Side-chain edits on a minibinder against the HK97 gp10 family phage protein

The target is the HK97 gp10 family phage protein from Bacillota; the sequence shown may be one domain of it.

Target sequence: MFDGLDEWEKELMDVIQTDFPREFERLVIDLASELHEQVTGRTPVDTSNLQTNWKIGKIVKKGRDYYIQVFNNTEYAEHVEFGHRKKNSEEIVPGAHMMEISLAVLDARLPIYLQDWLSVFLDEHF

Starting binder, the first template: MSQKEIYKQFLLEQLKLLERQGMSESKLRAIEEAFDKAVEEQEKEGGDLSLAEIMKKVVEVIKQ

Folding the sequences together gives this model.
Amino acid sequence: MFDGLDEWEKELMDVIQTDFPREFERLVIDLASELHEQVTGRTPVDTSNLQTNWKIGKIVKKGRDYYIQVFNNTEYAEHVEFGHRKKNSEEIVPGAHMMEISLAVLDARLPIYLQDWLSVFLDEHF
Amino acid sequence: MSQKEIYKQFLLEQLKLLERQGMSESKLRAIEEAFDKAVEEQEKEGGDLSLAEIMKKVVEVIKQ
């Protein structure tokens, strides 16, 4: 009782080849935007040059994987992230770990985000 | 959630549609096995998984 199976196959393959890659790419961009927002919010405010210089790179597709960067090119970003010793001092400034914590939070949320995204996607197309 | 897990959930929703249209449990099982085998074969070749190529093989089983 599978009349119309050829029509179902055509619609399935159209969704797989067009809608899924496009909408998944949008999801990847949205996740990078969330990471950027989280990292910015965790960056110490007394480093306003650092806080305002978080950037989102262009999405790059290598094979079927998507890559996108959230980065900061200010000279002292690494020192603020990981900690450093003040110049001419034995005082240690502990790291803020703004990227590390933001990535950990995103990673913990990711399974739920993906499940919700996939459910919406499937409801919209099937 | 990995790429493989996303694609498996995609398949499971398709199996629900086919089940509602009367496909037997034994055929649904064969389709899921074909999906898993196709994924495993792509993993052995290395590189990325292709949902389109996986589902082409699955559709062949569905049409039998």

Every structure and every binding outcome described here is computed, and none has been measured.

1. This mutant carries L18M in the binder's helix 1, with L51I and K63F in its helix 3. It is the L18M, L51I, K63F variant whose binding to the target is assessed here, and that binding is predicted to be far weaker than the template's. The template stays as it was. There, Lys63 forms a salt bridge with the target's Glu9, Leu51 packs against the target's Ile16, and Leu18 only grazes Phe2. The model gives the mutant no reliable placement, so its new contacts are unknown. Phe63 has no charge to offer Glu9, which may contribute to the loss.

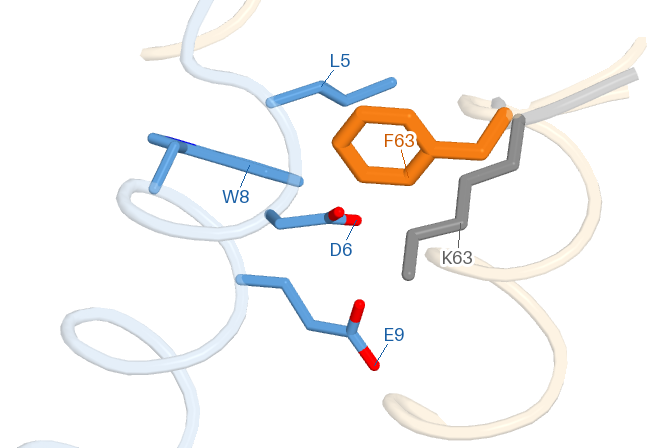
K63F laid onto the earlier design's pose, with the old side chain gray, the new one orange, and the target's Leu5, Asp6, Trp8 and Glu9 blue. Here and below, any dashes link polar atoms that lie close in one sampled model; the discussion ignores those that don't recur across predictions.

2. This mutant carries M23L and L49E in the binder's loops and K63H in helix 3. Computed for M23L, L49E, K63H: much weaker binding to the target. The template is kept. Its Met23 rests on the target's Phe2, Leu49 lies at the edge of Arg64, and Lys63 pairs with Glu9. The mutant's docked position cannot be trusted, so what replaces these contacts is unclear. Histidine is mostly uncharged at neutral pH, so a weakened pairing with Glu9 is one plausible factor, though the three edits cannot be separated.

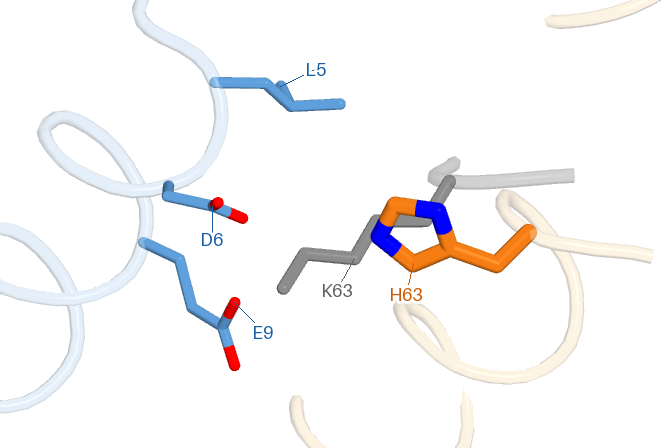
K63H laid onto the earlier design's pose, beside the target's Leu5, Asp6 and Glu9.

3. This mutant carries F10M in helix 1 and M55R in helix 3. Looking at F10M, M55R, the predicted binding verdict is strongly unfavorable. The template does not change. In it, Phe10 packs into a nonpolar group on the target formed by Leu12, Ile16, Phe20, Leu122 and Phe126, while Met55 covers Ile16. No dependable pose emerges for the mutant. Arg55 would put a positive charge where the template has a nonpolar contact, a likely mismatch, but F10M may matter as much.

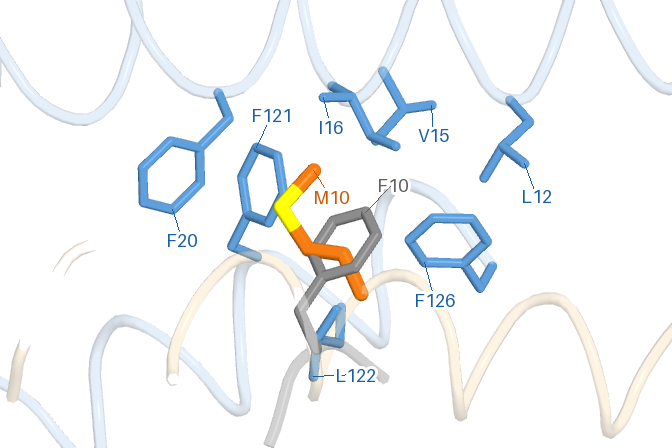
F10M beside the target's Leu12, Val15, Ile16, Phe20, Phe121, Leu122 and Phe126.

4. This mutant carries M1Q at the binder's first residue, F10V in helix 1 and D48Y in a loop. The predicted grip of the M1Q, F10V, D48Y variant on the target loosens greatly. The template carries on unaltered. Its Met1 packs on the target's Leu114 and Gln115, and Phe10 fills the same nonpolar group as before. Asp48 hydrogen-bonds to the backbone of Arg64, although it also sits near the like-charged Asp65. The mutant's interface is not resolved with confidence. Valine is much smaller than phenylalanine and probably fills that group poorly; the shares of the other two edits are unknown.

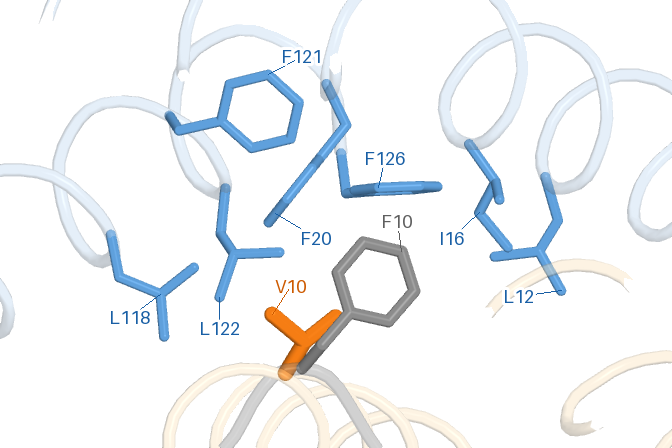
F10V laid onto the earlier design's pose, beside the target's Leu12, Ile16, Phe20, Leu118, Phe121, Leu122 and Phe126.

5. This mutant carries M1I at the first residue and I6Y in helix 1. It is the M1I, I6Y variant whose binding to the target is assessed here, and that binding is predicted to be far weaker than the template's. The template remains in place. There, Met1 packs on the target's Leu114 and Gln115, and Ile6 on Phe24 and Leu114. The mutant yields no pose worth reading in detail. Tyr6 is bulkier and more polar than isoleucine, which may suit these nonpolar neighbors less well. Ile1 is still nonpolar, so its part is harder to judge.

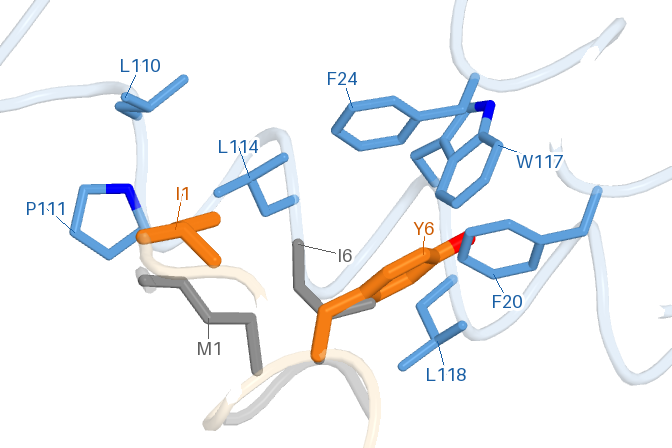
I6Y and M1I laid onto the earlier design's pose, beside the target's Phe20, Phe24, Leu110, Pro111, Leu114, Trp117 and Leu118.

6. This mutant carries L17R in helix 1, I31M in helix 2 and A52K in helix 3. Computed for L17R, I31M, A52K: tighter binding to the target. All three edits enter the template. Leu17 had only brushed the target's Phe126; Arg17 packs on Leu122 and Phe126, forms a salt bridge with Asp123 and hydrogen-bonds to the backbone of Phe126. Lys52 now packs on Gln17, while Met31 makes just a marginal contact with Trp8. Some packing by Tyr7, Phe10 and Gln14 is lost. The new charge pairing at Arg17 is a likely contributor, but no variant isolates it.

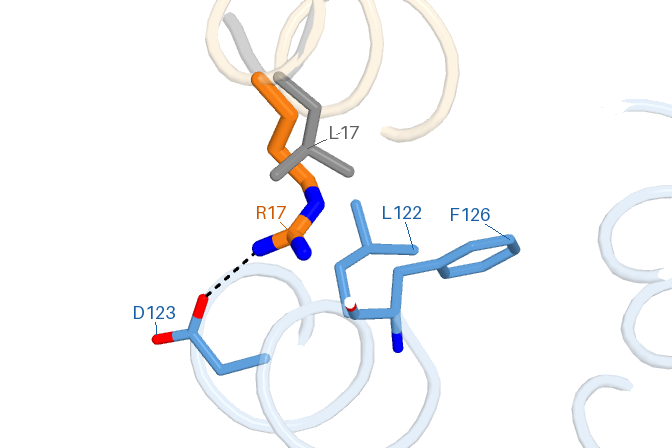
L17R with the old binder laid onto the new pose, beside the target's Leu122, Asp123 and Phe126.

7. This mutant carries E13Q and R17K, both in helix 1. Looking at E13Q, R17K, the predicted binding verdict is neutral. Neither edit is carried forward. Gln13 packs on the target's Leu122 just as Glu13 did. Lys17 gives up the contacts of Arg17 with Leu122, Asp123 and Phe126, and forms a salt bridge with Glu11 instead. Around them, Tyr7 and Phe10 regain contacts with Phe20 and Phe126, while Lys56 loses Met13. Position 17 keeps a positive charge with an acidic partner, which may be why little changes.

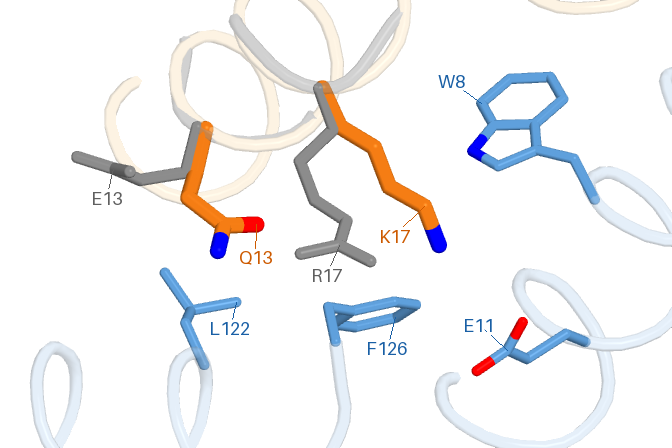
R17K and E13Q with the old binder laid onto the new pose, beside the target's Trp8, Glu11, Leu122 and Phe126.

8. This mutant carries S50N in a loop and I62V in helix 3. The predicted grip of the S50N, I62V variant on the target tightens. Both edits join the template. Ser50 had scarcely met the target's Arg64, whereas Asn50 packs on it. Ile62 had packed on Leu5 alone, and the smaller Val62 reaches both Leu5 and Trp8. Elsewhere, Ile6 trades Phe24 for Phe20 and Leu118, and Met1 trades Pro111 for Gln115. Asn50 is larger than serine and may cover Arg64 better, but the two edits are not separated.

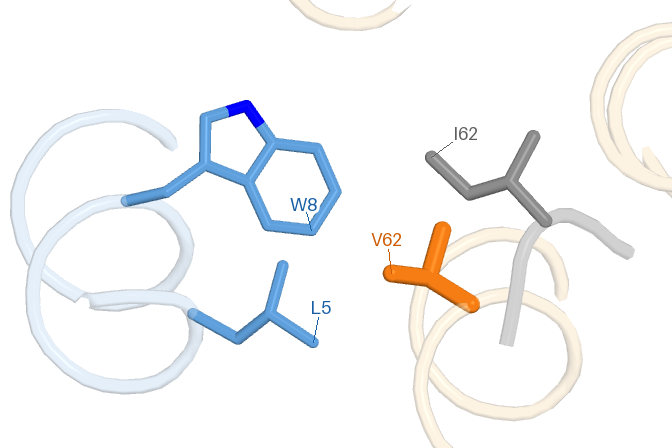
I62V beside the target's Leu5 and Trp8.

9. This mutant carries D48E and N50D, both in the same loop. It is the D48E, N50D variant whose binding to the target is assessed here, and that binding is predicted to be on par with the template's. The template is retained. Glu48 packs on the target's Arg64 as Asp48 did, and stays close to the like-charged Asp65. Asp50 keeps the packing of Asn50 on Arg64 and adds a salt bridge to it. That extra pairing brings no predicted gain, and the contacts do not show why.

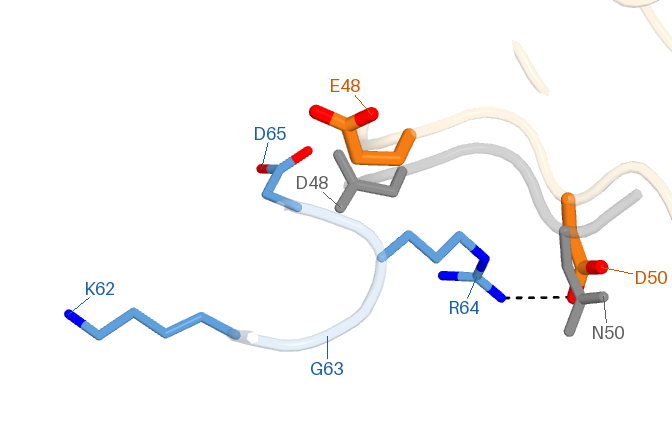
D48E and N50D beside the target's Lys62, Gly63, Arg64 and Asp65.

10. This mutant carries L12Q and E13R, neighbors in helix 1. Computed for L12Q, E13R: tighter binding to the target. Both edits pass into the template. Neither Leu12 nor Gln12 touches the target steadily. Glu13 had packed on the target's Leu122 and Phe126 with its negative charge near Asp123. Arg13 keeps that packing, forms a salt bridge with Asp123 and hydrogen-bonds to the backbone of Leu122. Replacing a like-charge clash with an opposite-charge pair probably helps, though L12Q came with it and its effect is unknown.

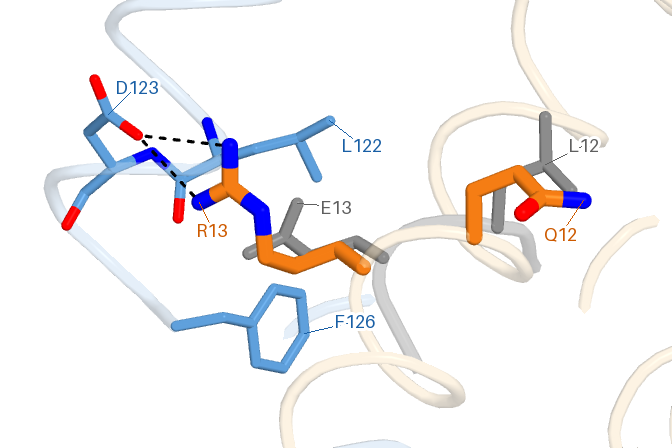
E13R and L12Q beside the target's Leu122, Asp123 and Phe126.

11. This mutant carries R13Q and Q14L, again neighbors in helix 1. Looking at R13Q, Q14L, the predicted binding verdict is unfavorable. The template holds. Gln13 packs only on the target's Leu118, losing the salt bridge with Asp123 and the contacts with Leu122 and Phe126. Leu14 still packs on Trp8 and Leu12, but drops the hydrogen bond to Trp8 and the contact with Phe126. Gln9 also loses its hydrogen bond to Gln115. Both edits give up polar interactions, a reasonable explanation for the weaker result, with the blame undivided.

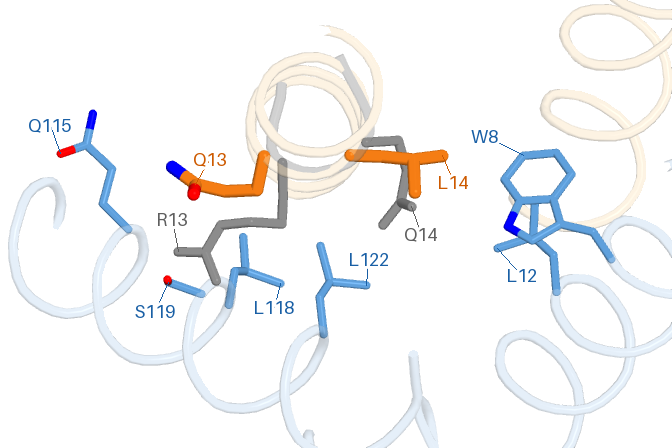
R13Q and Q14L with the old binder laid onto the new pose, beside the target's Trp8, Leu12, Gln115, Leu118, Ser119 and Leu122.

12. This mutant carries M1E at the first residue, F10Y in helix 1 and D48E in a loop. The predicted grip of the M1E, F10Y, D48E variant on the target loosens greatly. The template is left alone. Its Phe10 packs on the target's Ile16, Phe20, Phe121, Leu122 and Phe126, Met1 on Leu114 and Gln115, and Asp48 on Arg64. The mutant's position on the target is too uncertain to interpret. Tyr10 keeps the aromatic ring but adds a polar hydroxyl to nonpolar surroundings, possibly at a cost; Glu1 may also hurt.

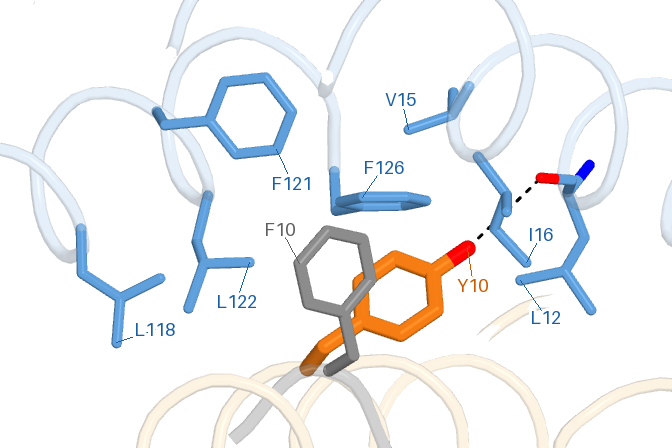
F10Y beside the target's Leu12, Val15, Ile16, Leu118, Phe121, Leu122 and Phe126.

13. This mutant carries Q21R in helix 1 and K56L in helix 3. It is the Q21R, K56L variant whose binding to the target is assessed here, and that binding is predicted to be on par with the template's. Neither edit is kept. Arg21 packs on the target's Phe2, as Gln21 does, and adds a hydrogen bond to the backbone of Asp3. Leu56 packs on Met13 just as Lys56 does. The added hydrogen bond earns no visible benefit in the prediction.

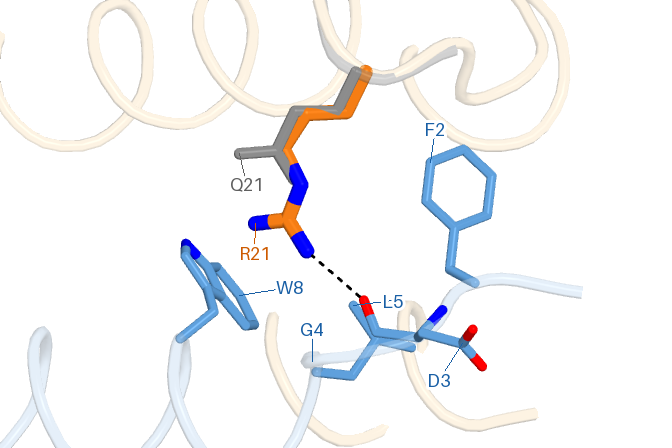
Q21R beside the target's Phe2, Asp3, Gly4, Leu5 and Trp8.

14. This mutant carries R13F in helix 1, N50Q in a loop and V59Y in helix 3. Computed for R13F, N50Q, V59Y: weaker binding to the target. The template stands. Phe13 still packs on the target's Leu122 and Phe126, but loses the salt bridge with Asp123 and the hydrogen bond to the backbone of Leu122. Gln50 packs on Arg64 as before. Tyr59 adds Leu5 to its contacts with Trp8 and Glu9, and hydrogen-bonds to Asp6. Those gains do not rescue the mutant; losing the charge at position 13 is a plausible reason.

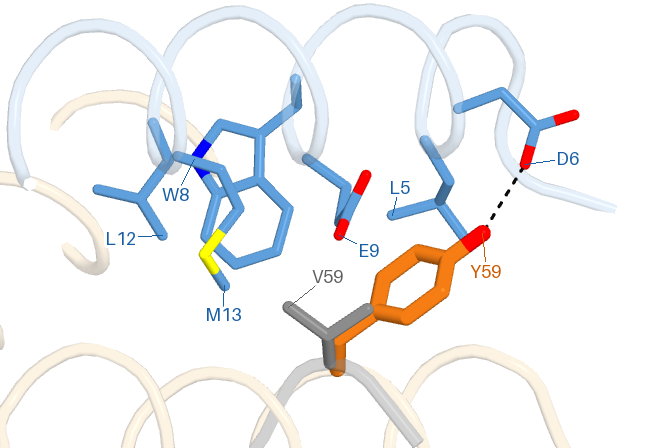
V59Y beside the target's Leu5, Asp6, Trp8, Glu9, Leu12 and Met13.

15. This mutant carries K52T and M55F, both in helix 3. Looking at K52T, M55F, the predicted binding verdict is neutral. The template goes forward without them. Thr52 still packs on the target's Gln17 but lacks the hydrogen bond that Lys52 makes to it. Phe55 packs on Leu12 and Ile16, exactly as Met55 does, and Leu51 gains a contact with Phe20. Phenylalanine and methionine are both large and nonpolar, so the swap at 55 may cost little.

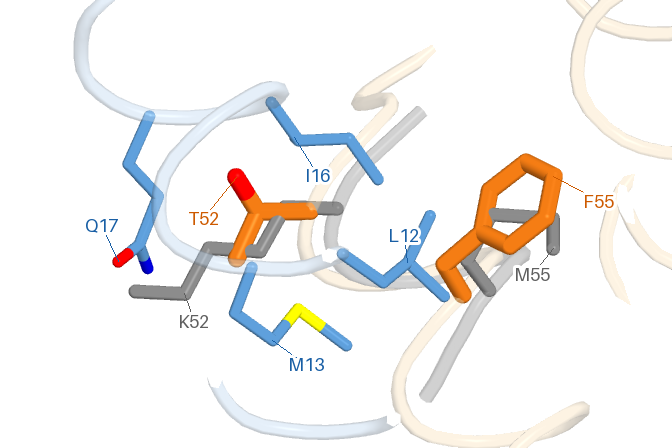
M55F and K52T beside the target's Leu12, Met13, Ile16 and Gln17.

16. This mutant carries Q21F in helix 1 and L49A in a loop. The predicted grip of the Q21F, L49A variant on the target neither tightens nor loosens. Both edits are set aside. Phe21 loses the contact that Gln21 makes with the target's Phe2, and Ala49 touches Arg64 as lightly as Leu49 does. Ile6 gains Phe20. These positions seem to carry little of the predicted binding, at least for these changes.

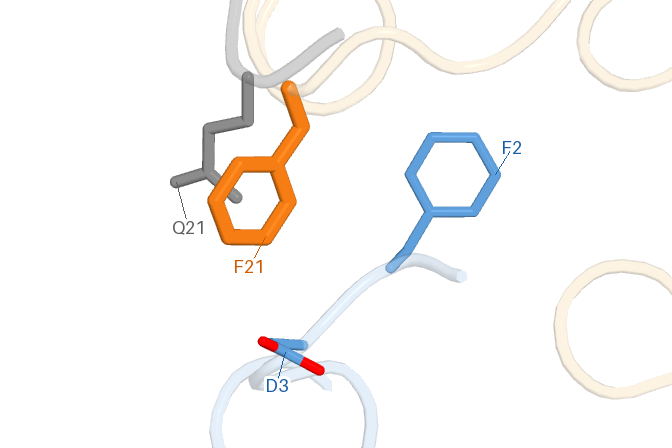
Q21F beside the target's Phe2 and Asp3.

17. This mutant carries Q14D in helix 1 and K63R in helix 3. It is the Q14D, K63R variant whose binding to the target is assessed here, and that binding is predicted to be far weaker than the template's. The template persists. Asp14 keeps the hydrogen bond to the target's Trp8 and the packing on Trp8 and Phe126, but loses Leu12. Arg63 keeps the salt bridges with Asp6 and Glu9 and adds a hydrogen bond to the backbone of Leu5. Arg17 loses its salt bridge with Glu11 and its hydrogen bond to the backbone of Phe126. These changes do not clearly account for so large a drop.

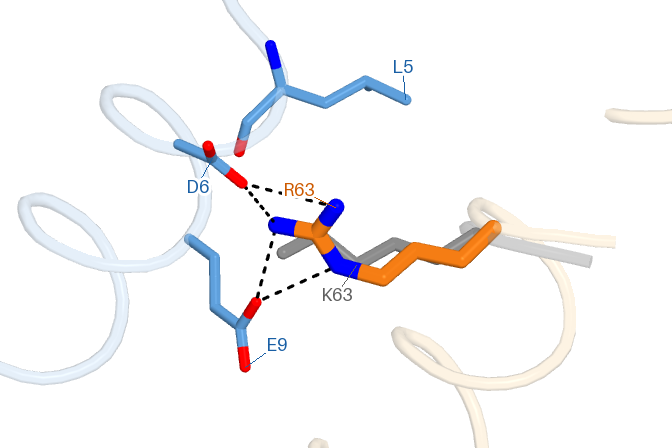
K63R beside the target's Leu5, Asp6 and Glu9.

18. This mutant carries F10H in helix 1 and M55R in helix 3. Computed for F10H, M55R: much weaker binding to the target. The template is not updated. It has Phe10 against the target's Ile16, Phe20, Phe121, Leu122 and Phe126, and Met55 against Leu12 and Ile16. The model cannot settle the mutant into a convincing pose. Both edits bring polar side chains to nonpolar surroundings, which probably works against them, in shares that cannot be told apart.

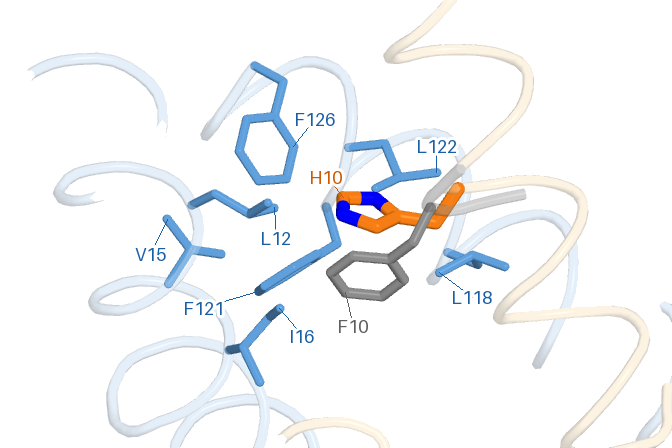
F10H laid onto the earlier design's pose, beside the target's Leu12, Val15, Ile16, Leu118, Phe121, Leu122 and Phe126.

The best design overall is the template left by the tenth mutant. It combines L17R, I31M, A52K, S50N, I62V, L12Q and E13R, and is predicted to bind far more strongly than the starting binder.

Final binder: MSQKEIYKQFLQRQLKRLERQGMSESKLRAMEEAFDKAVEEQEKEGGDLNLKEIMKKVVEVVKQ

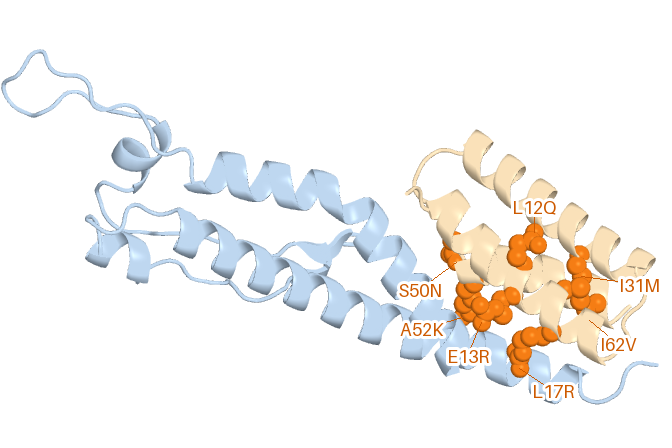
The whole final complex, with the target pale blue, the binder pale orange, and the side chains that differ from the start shown as orange spheres.

What this target wants, as far as the predictions go, is a nonpolar core with well-placed charges around it. They favor phenylalanine at binder position 10, against the target's Ile16, Phe20, Phe121, Leu122 and Phe126. Methionine, valine, tyrosine and histidine there all appear in mutants predicted to be far weaker, though always alongside other edits. Position 55 favors a large nonpolar side chain: phenylalanine is tolerated, while arginine appears only in large losses shared with changes at 10. Methionine at 1 and isoleucine at 6 are the safer choices on similar, unseparated evidence.

Around that core, the predictions favor positive charge facing the target's acidic residues. Arginine at 13 suits Asp123, and both replacements of it accompany weaker binding. Position 17 accepts arginine or lysine, near Glu11 and Asp123. Lysine at 63 faces Asp6 and Glu9 and is best kept; even arginine there came with a large loss, shared with Q14D. Glutamine at 14, which bonds to Trp8, is also best left alone.

Other positions are more forgiving. Near Arg64, asparagine or aspartate serves at 50, and aspartate or glutamate at 48. Positions 21, 52 and 56 tolerate the changes tried, and valine at 62 fits Leu5 and Trp8. The main things to avoid are polar or undersized side chains at 10, a charge at 55, and the loss of positive charge at 13. An added hydrogen bond or salt bridge is no guarantee of a gain: those at 21, 50 and 59 brought no predicted improvement.